Client: A glutamate on one of the target's loops catches my eye, with antibody side chains gathered around it. The target is a DUF4314 domain-containing protein from Crocosphaera, or possibly one domain of it.

Target sequence: MNAEINRIKQKFPNGTRIELIALEDPYTKLKTGDTGTVDFVDDTGQIHMKWDTGSNLALIPGEDSFKIIEKPKSSTVL

Starting antibody Fv: VH: QVQLVQSGAEVKKPGSSVKVSCKASGGTFRHSIISWVRQAPGQGLEWMGGIIVLYDIANYAQKFQGRVTITADESTSTAYMELSSLRSEDTAVYYCARTELRELYKGLDVWGKGTTVTVSS VL: QSVLTQPPSVSAAPGQKVTISCSGSSSNIGSHAVSWYQQLPGTAPKLLIYDNNKRPSGIPDRFSGSKSGTSATLGITGLQTGDEADYYCGTWDSSVSFAVVFGGGTKLTVL

Co-folded model of the target and the binder:
């Protein structure tokens, strides 16, 4: 489990841009095609998001369908 | 809405085991972390352990390691906590509580009503 | 001994304000969202505050929370006799693997 969680953390660093394909949650207002930015991956392996819609709902790898649309940029702020 | 229904009160002898059930309704059970929290008479809350249902991975407080087993059955939406080698100080109310896997920041947002376990000779 | 430290009791008159402190460490409060739980006499705990300062639906705004560093605070204003309960802070602790840690609880008396 720890090795798999570390793999997820390496694949989805802070700033990664994600597009949602399908979510296994009947009560969410998130929809196919919504985009957001990865905040962090928690110690249970869930991908915490800052969705452009304002939602913070996390993604569950292996349950939800989603794709990376942009890798994180340098964290340089001017 | 998620509800947790626990099995009924139990009276046990020292040295025996108890297995408490926690049946979930509503929500998506496999996206839950089910925690077990006990409270002895007049005492505070004590986390015993929990299970990430989706991954079937349990973690236990060091105090209970070796005596407690936490399991889950997705087909019945039921989690179980079994405590072995019972002693009088194990007399307590045993709660199950749920955390949504997608929202760890919400903590234990749904609680069962508790199961009283009395250990007496 | 509880992992998080709370005062064992607080009291105040109806209509007044109290605060309840919760002190932890970098592996718990310092790294994770804090929740507060209310336990009315003879009942199960219920979530009162989550994510440091957010209220679940149905919890009035006279209940508030905050976090600074490795400490958290629950505030209760406009005290009512129905607020007499035990209050627990809780959070995840990542010092080993996932685990929940609680404060020892604070008994609120409304005189």
């Amino acid at each position: 489990m720890n090795a798999e969680i570390n793999r997820i953390k390496q694949k989805f660093p802070n700033g990664t841009r994600i597009e949602l394909i399908a979510l296994e949650d009947p009560y969410t207002k998130l929809k196919t095609g919504d985009t957001g930015t990865v905040d962090f991956v928690d110690d249970t392996g869930q991908i915490h998001m800052k969705w452009d819609t304002g939602s913070n709902l996390a993604l569950i790898p292996g349950e939800d369908s989603f794709k990376i649309i942009e890798k994180p940029k340098s964290s340089t702020v001017l | 809405q998620v509800q947790l229904v626990q099995s009924g009160a139990e009276v046990k002898k020292p040295g025996s085991s108890v297995k408490v059930s926690c049946k979930a309704s509503g929500g998506t059970f496999r996206h839950s972390i089910i925690s077990w929290v006990r409270q002895a008479p007049g005492q505070g809350l004590e986390w015993m352990g929990g299970i990430i249902v989706l991954y079937d991975i349990a973690n236990y407080a060091q105090k209970f390691q070796g005596r407690v087993t936490i399991t889950a059955d997705e087909s019945t939406s039921t989690a179980y906590m079994e405590l072995s080698s019972l002693r009088s100080e194990d007399t307590a109310v045993y709660y199950c509580a749920r955390t949504e896997l997608r929202e760890l920041y919400k903590g234990l947002d749904v609680w069962g009503k508790g199961t009283t376990v009395t250990v007496s000779s | 001994q509880s992992v998080l430290t709370q005062p064992p009791s607080v009291s105040a008159a109806p209509g007044q304000k109290v605060t309840i402190s919760c002190s932890g460490s970098s592996s718990n409060i310092g790294s994770h969202a804090v929740s507060w739980y209310q336990q009315l006499p003879g009942t199960a705990p219920k979530l009162l505050i989550y994510d440091n300062n957010k209220r679940p639906s149905g919890i009035p705004d006279r209940f508030s929370g905050s976090k600074s560093g490795t400490s958290a605070t629950l505030g209760i204003t406009g005290l009512q006799t129905g607020d007499e309960a035990d209050y627990y802070c809780g959070t995840w602790d990542s010092s080993v693997s996932f685990a929940v840690v609680f404060g020892g609880g604070t008994k609120l008396t409304v005189l």

How do they meet?

Consultant: Every structure and outcome here is predicted, and none rests on measurement. Numbering runs sequentially along each chain. Your glutamate is target Glu63, met by heavy Arg30, His31 and Leu54. Heavy CDR3 spans the surface from target Asp42 to Asp64, while heavy Ile52 and light Phe98 rest on target Thr44. Each design is compared with the parent, meaning the best so far.

Client: Does heavy Arg102Lys + Tyr105Arg weaken the interaction with the target?

Consultant: Yes, the predicted interaction is far weaker. In the parent's CDR3, heavy Arg102 forms a salt bridge with target Asp64, hydrogen-bonds to the backbone of target Glu24 and Ala58, and lies against target Leu23, Leu57 and Ile60. Heavy Tyr105 has no steady contact. The variant cannot be placed reliably. Lysine may lack arginine's reach and hydrogen-bonding geometry, but either substitution could contribute.

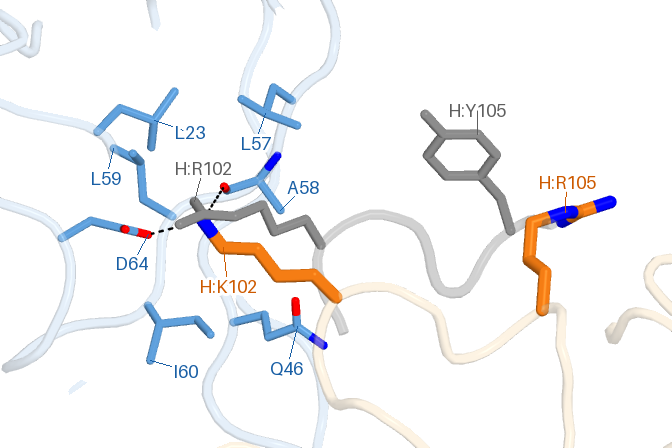
Heavy Arg102Lys + Tyr105Arg with target Leu23, Ala58 and Asp64, showing old side chains in gray, new ones in orange and target residues in blue. Dashes in these pictures mark polar contacts in a single prediction; only those that persist from model to model count as bonds in the text.

Client: Would you expect heavy Arg102Asn to destabilise the complex?

Consultant: Yes, it is likely destabilised severely, and no dependable binding arrangement emerges. Asparagine is short and neutral, so it presumably can neither span the target's hydrophobic patch nor replace the salt bridge to target Asp64.

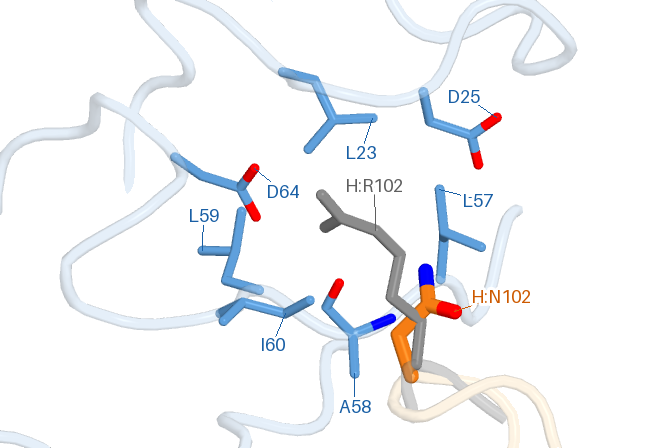
Heavy Arg102Asn laid onto the parent's pose, with target Leu23, Ile60 and Asp64.

Client: Does heavy His31Met + Leu54Tyr improve binding?

Consultant: No, it makes predicted binding much worse. Heavy His31 in CDR1 touches target Ile60 and hydrogen-bonds to target Glu63, against which heavy Leu54 in CDR2 also rests. The new contacts are uncertain. Methionine cannot donate that bond and tyrosine may crowd the glutamate, though their effects cannot be separated.

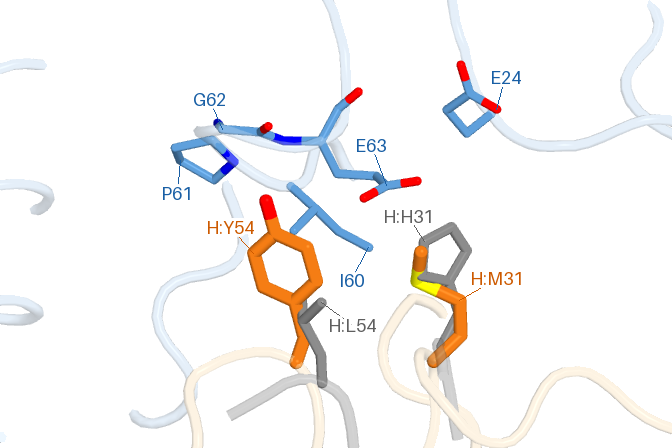
Heavy His31Met + Leu54Tyr with target Ile60, Pro61 and Glu63.

Client: Tell me plainly whether heavy Ile57Phe + light Ser94Tyr helps or harms binding.

Consultant: Neither, really, in the prediction, so the parent stays. Phenylalanine at heavy 57 in CDR2 leans on target Met1, as isoleucine does. In light CDR3, Ser94 only grazes target Asp43, whereas tyrosine settles against target Asp42. The extra aromatic surface brings no evident net benefit.

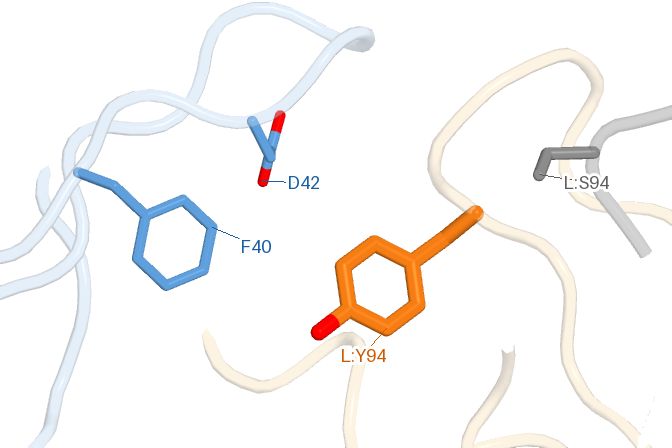
Light Ser94Tyr with target Phe40 and Asp42, the parent laid onto the new pose.

Client: Does heavy His31Asn + Leu104Asn weaken the interaction?

Consultant: Yes, it is predicted to weaken greatly. The parent has heavy His31 on target Ile60 and Glu63, and heavy Leu104 of CDR3 on target Asp42. The variant has no trustworthy placement. Both asparagines offer less packing surface, which may outweigh their ability to hydrogen-bond.

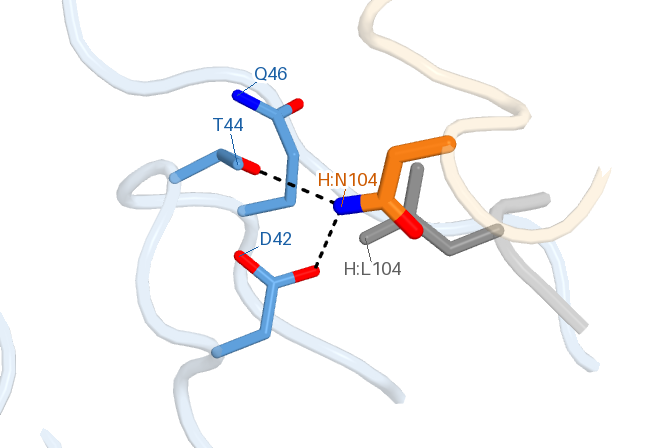
Heavy Leu104Asn with target Asp42, Thr44 and Gln46.

Client: Would you expect heavy Arg102Tyr + Glu103Met to destabilise the complex?

Consultant: Yes, a large loss of stability is likely. Heavy Glu103 normally lies against target Leu57, beside the arginine's network, and where the replacements sit is unclear. Tyrosine has no positive charge for target Asp64, a plausible cause, although the methionine's share is unknown.

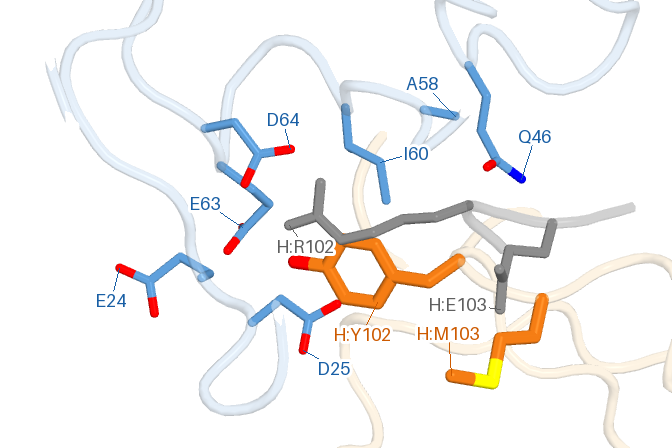
Heavy Arg102Tyr + Glu103Met with target Glu24, Ala58 and Asp64.

Client: Does heavy Leu101Met improve binding?

Consultant: No, computed binding is far worse. Heavy Leu101 in CDR3 fits against target Gln46 and Ile60, while the methionine version finds no convincing fit. Both side chains are hydrophobic, so I infer that leucine's branched shape matters.

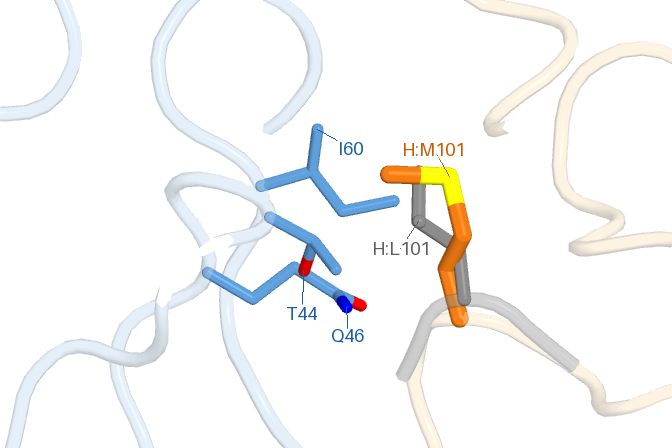
Heavy Leu101Met with target Thr44, Gln46 and Ile60.

Client: Tell me plainly whether heavy Leu101Ala + Leu104Pro helps or harms.

Consultant: It harms predicted binding. These leucines cover target Gln46, Ile60 and Asp42, and without them the docking is uncertain. Alanine may leave a gap, and proline may bend the loop unfavorably.

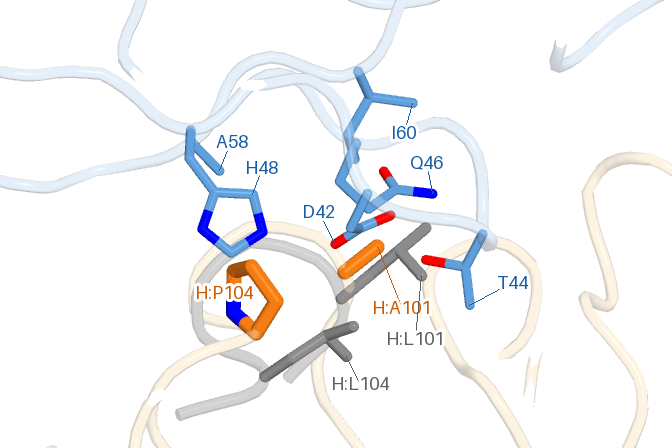
Heavy Leu101Ala + Leu104Pro with target Asp42, Gln46 and Ile60.

Client: Does heavy Leu104Ile weaken the interaction?

Consultant: No, the modelled interaction tightens, and this design becomes the parent. Both side chains rest against target Asp42, so the contacts do not explain the gain. Branching nearer the backbone might steady the loop.

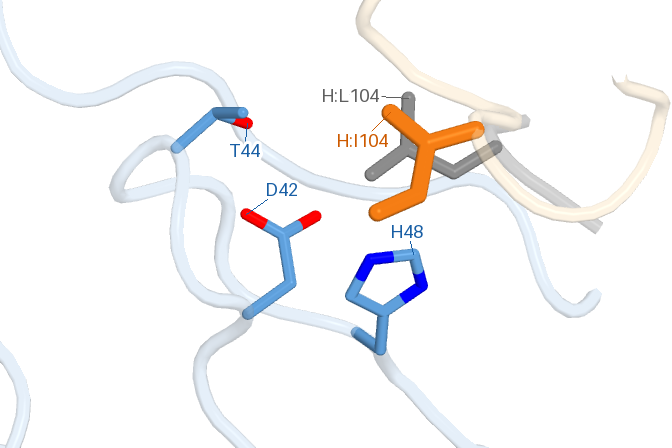
Heavy Leu104Ile with target Asp42, Thr44 and His48.

Client: Would you expect heavy Tyr55Phe + Ile104Val to destabilise the complex?

Consultant: Yes, it is likely much less stable. Heavy Tyr55 in CDR2 touches target Met1 and hydrogen-bonds to target Gln46. Phenylalanine lacks the hydroxyl, and valine shortens the side chain facing target Asp42. With both trimmed together and no reliable structure, I cannot apportion the loss.

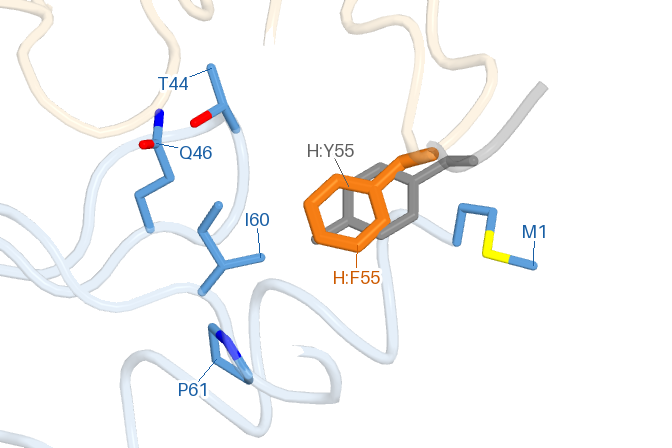
Heavy Tyr55Phe with target Met1, Thr44 and Gln46.

Client: Does heavy Tyr105Arg alone improve binding?

Consultant: No, it makes predicted binding worse. The tyrosine brushes target His48, whereas arginine finds no lasting partner. Heavy Ile33 gains contact with target Thr44, apparently without compensating. Such small contact changes do not clearly explain the decline.

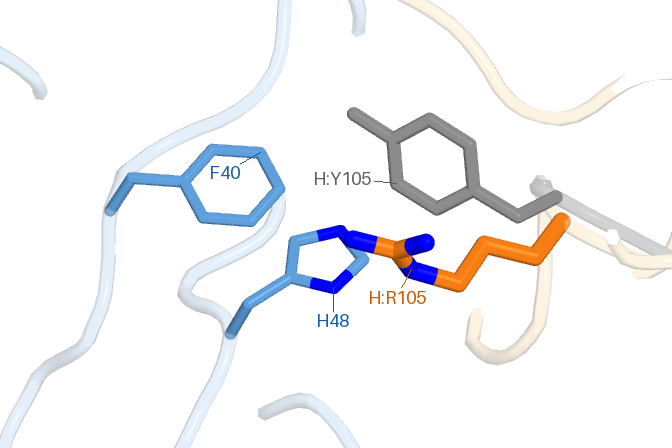
Heavy Tyr105Arg with target Phe40 and His48.

Client: Plainly, does heavy Arg30Lys + Arg102Tyr help or harm?

Consultant: It harms expected binding badly. The parent pairs heavy Arg30 in CDR1 with target Glu63, and heavy Arg102 with target Asp64. The variant's position is unresolved. Lysine keeps its site's charge while tyrosine does not, so I suspect heavy 102, without being able to clear heavy 30.

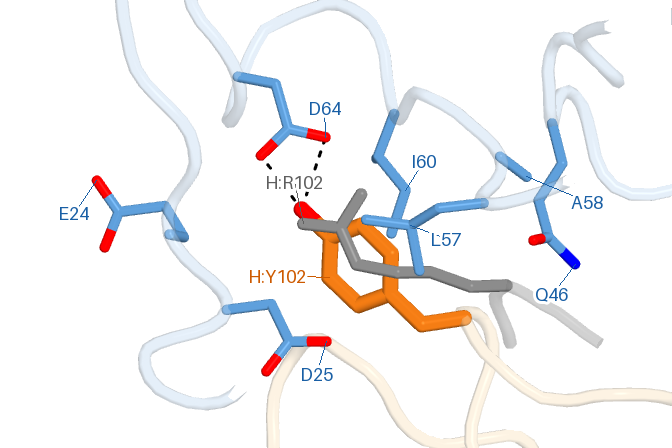
Heavy Arg102Tyr with target Glu24, Leu57, Ala58 and Asp64.

Client: Does heavy Tyr105Phe weaken the interaction?

Consultant: No, the computed interaction is essentially unaffected, and the parent is kept. Either ring only skims target His48, suggesting that the hydroxyl contributes little.

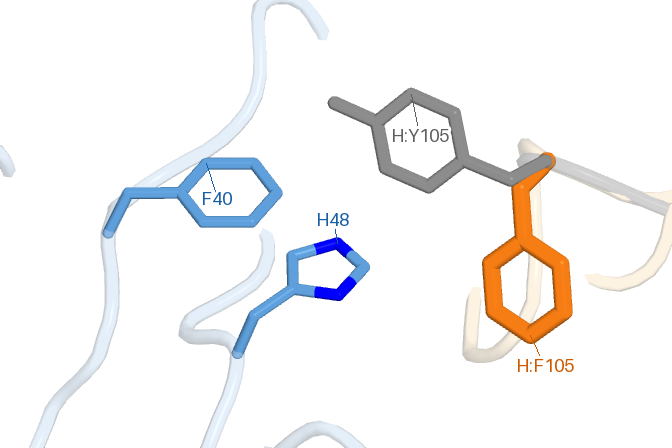
Heavy Tyr105Phe with target Phe40 and His48.

Client: Would you expect heavy Ile57Thr + Glu100Asn to destabilise the complex?

Consultant: No, it is likely stabilised substantially, and both substitutions carry forward. Threonine at heavy 57 makes less contact with target Met1, and neither residue at heavy 100 in CDR3 steadily touches the target. The gains appear elsewhere. The backbone of heavy Gly27 hydrogen-bonds to target Tyr27, heavy Arg102 adds a backbone-to-backbone bond with target Ala58, and heavy Glu103 regains contact with target Leu57. Removing a negative charge near this acidic site may help, but neither substitution is tested alone.

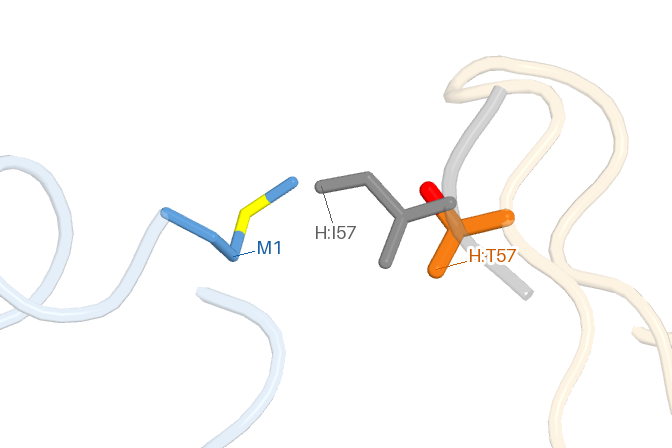
Heavy Ile57Thr with target Met1.

Client: Does heavy Tyr105Arg + light Trp92Asn improve binding?

Consultant: Yes, predicted binding improves, and the pair joins the parent. Heavy Tyr105 by now lies against target His48, a contact that arginine gives up. Light 92 in CDR3 has no steady target contact before or after, so the contacts leave the gain unexplained. Since the same arginine hurts an earlier parent, its effect may depend on the accompanying substitutions, or light Asn92 may outweigh its cost.

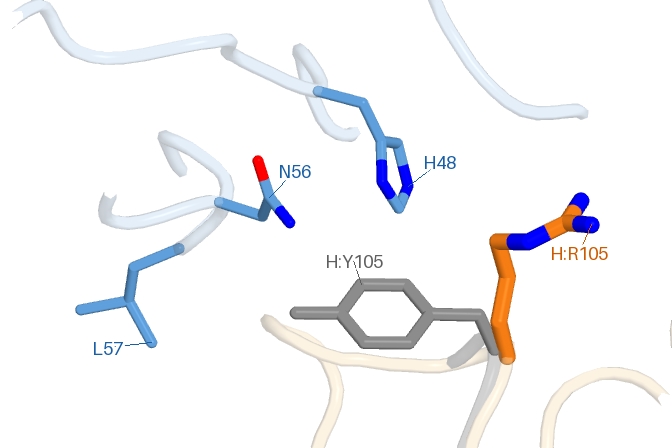
Heavy Tyr105Arg with target His48, Asn56 and Leu57.

Client: Tell me plainly whether heavy Leu101Tyr + light Phe98Trp helps or harms.

Consultant: It harms modelled binding greatly. Heavy Leu101 sits against target Gln46, and light Phe98 in CDR3 against target Thr44. The bulkier pair yields no credible arrangement, perhaps because one or both rings overfill the space.

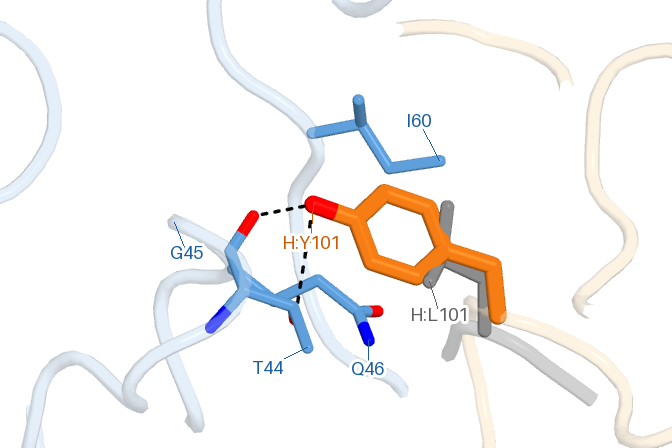
Heavy Leu101Tyr with target Thr44, Gln46 and Ile60.

Client: Does heavy Ile104Leu weaken the interaction?

Consultant: No, the predicted interaction hardly changes, and isoleucine stays. Both residues contact target Asp42. Isoleucine's earlier advantage therefore seems to depend on the surrounding sequence.

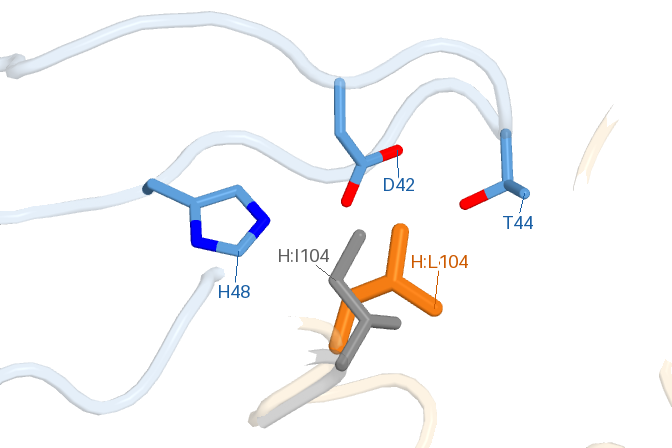
Heavy Ile104Leu with target Asp42, Thr44 and His48.

Client: Would you expect heavy Tyr55Leu + Asn100Ser to destabilise the complex?

Consultant: Yes, it is likely destabilised. In this parent heavy Tyr55 rests on target Met1, without the earlier hydrogen bond, while leucine merely grazes target Thr44. Heavy 100 still has no steady partner. Heavy Leu54 loses target Glu63, although heavy Arg102 picks up target Asp25. The ring may help seat CDR2, but serine could also act indirectly.

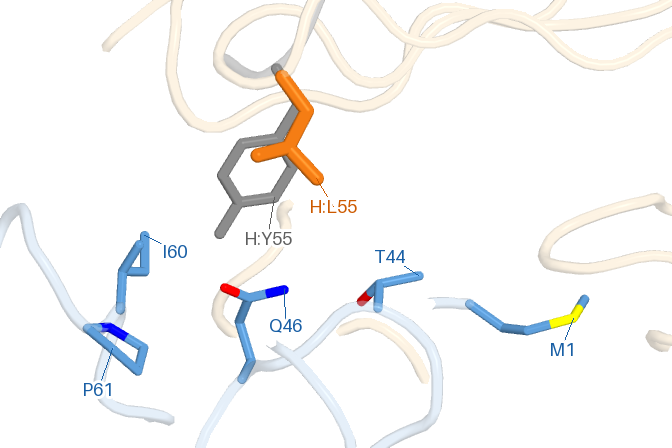
Heavy Tyr55Leu with target Met1, Thr44 and Gln46.

Client: Which design comes out best overall?

Consultant: The one carrying heavy Ile57Thr + Glu100Asn + Leu104Ile + Tyr105Arg and light Trp92Asn. It is predicted to bind far better than the start, with a confidently modelled interface.

Final sequence: VH: QVQLVQSGAEVKKPGSSVKVSCKASGGTFRHSIISWVRQAPGQGLEWMGGIIVLYDTANYAQKFQGRVTITADESTSTAYMELSSLRSEDTAVYYCARTNLREIRKGLDVWGKGTTVTVSS VL: QSVLTQPPSVSAAPGQKVTISCSGSSSNIGSHAVSWYQQLPGTAPKLLIYDNNKRPSGIPDRFSGSKSGTSATLGITGLQTGDEADYYCGTNDSSVSFAVVFGGGTKLTVL

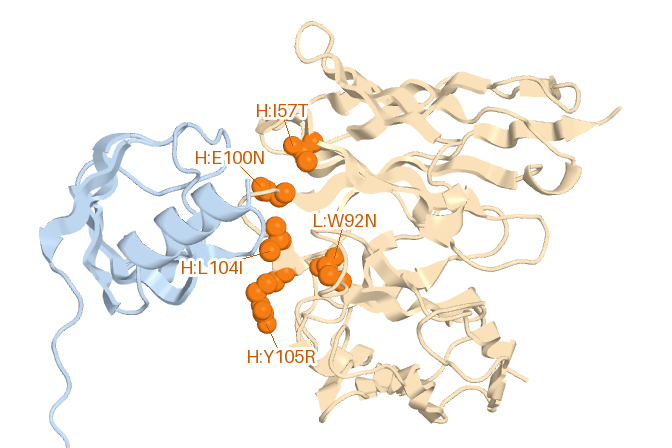
The whole final complex, with the target pale blue, the binder pale orange and side chains that differ from the start as orange spheres.

Client: So what does this target want from a binder?

Consultant: The predictions chiefly favor arginine at heavy 102, whose long side chain crosses target Leu23, Leu57 and Ile60, bonds to the target backbone and pairs with target Asp64. They also favor leucine at heavy 101 against target Gln46, and isoleucine or leucine at heavy 104 against target Asp42.

Around that core, they support keeping positive heavy Arg30, hydrogen-bonding heavy His31 and aliphatic heavy Leu54 at target Glu63, with aromatic heavy Tyr55 on target Met1 and light Phe98 on target Thr44. That evidence comes only from paired substitutions. The same caution applies to the favored small polar residues at heavy 57, heavy 100 and light 92, which make little direct contact. Arginine at heavy 105 is favored only in combination.

The predictions argue against replacing heavy Arg102, reshaping heavy Leu101, or adding aromatic bulk on the assumption that more contact means tighter binding.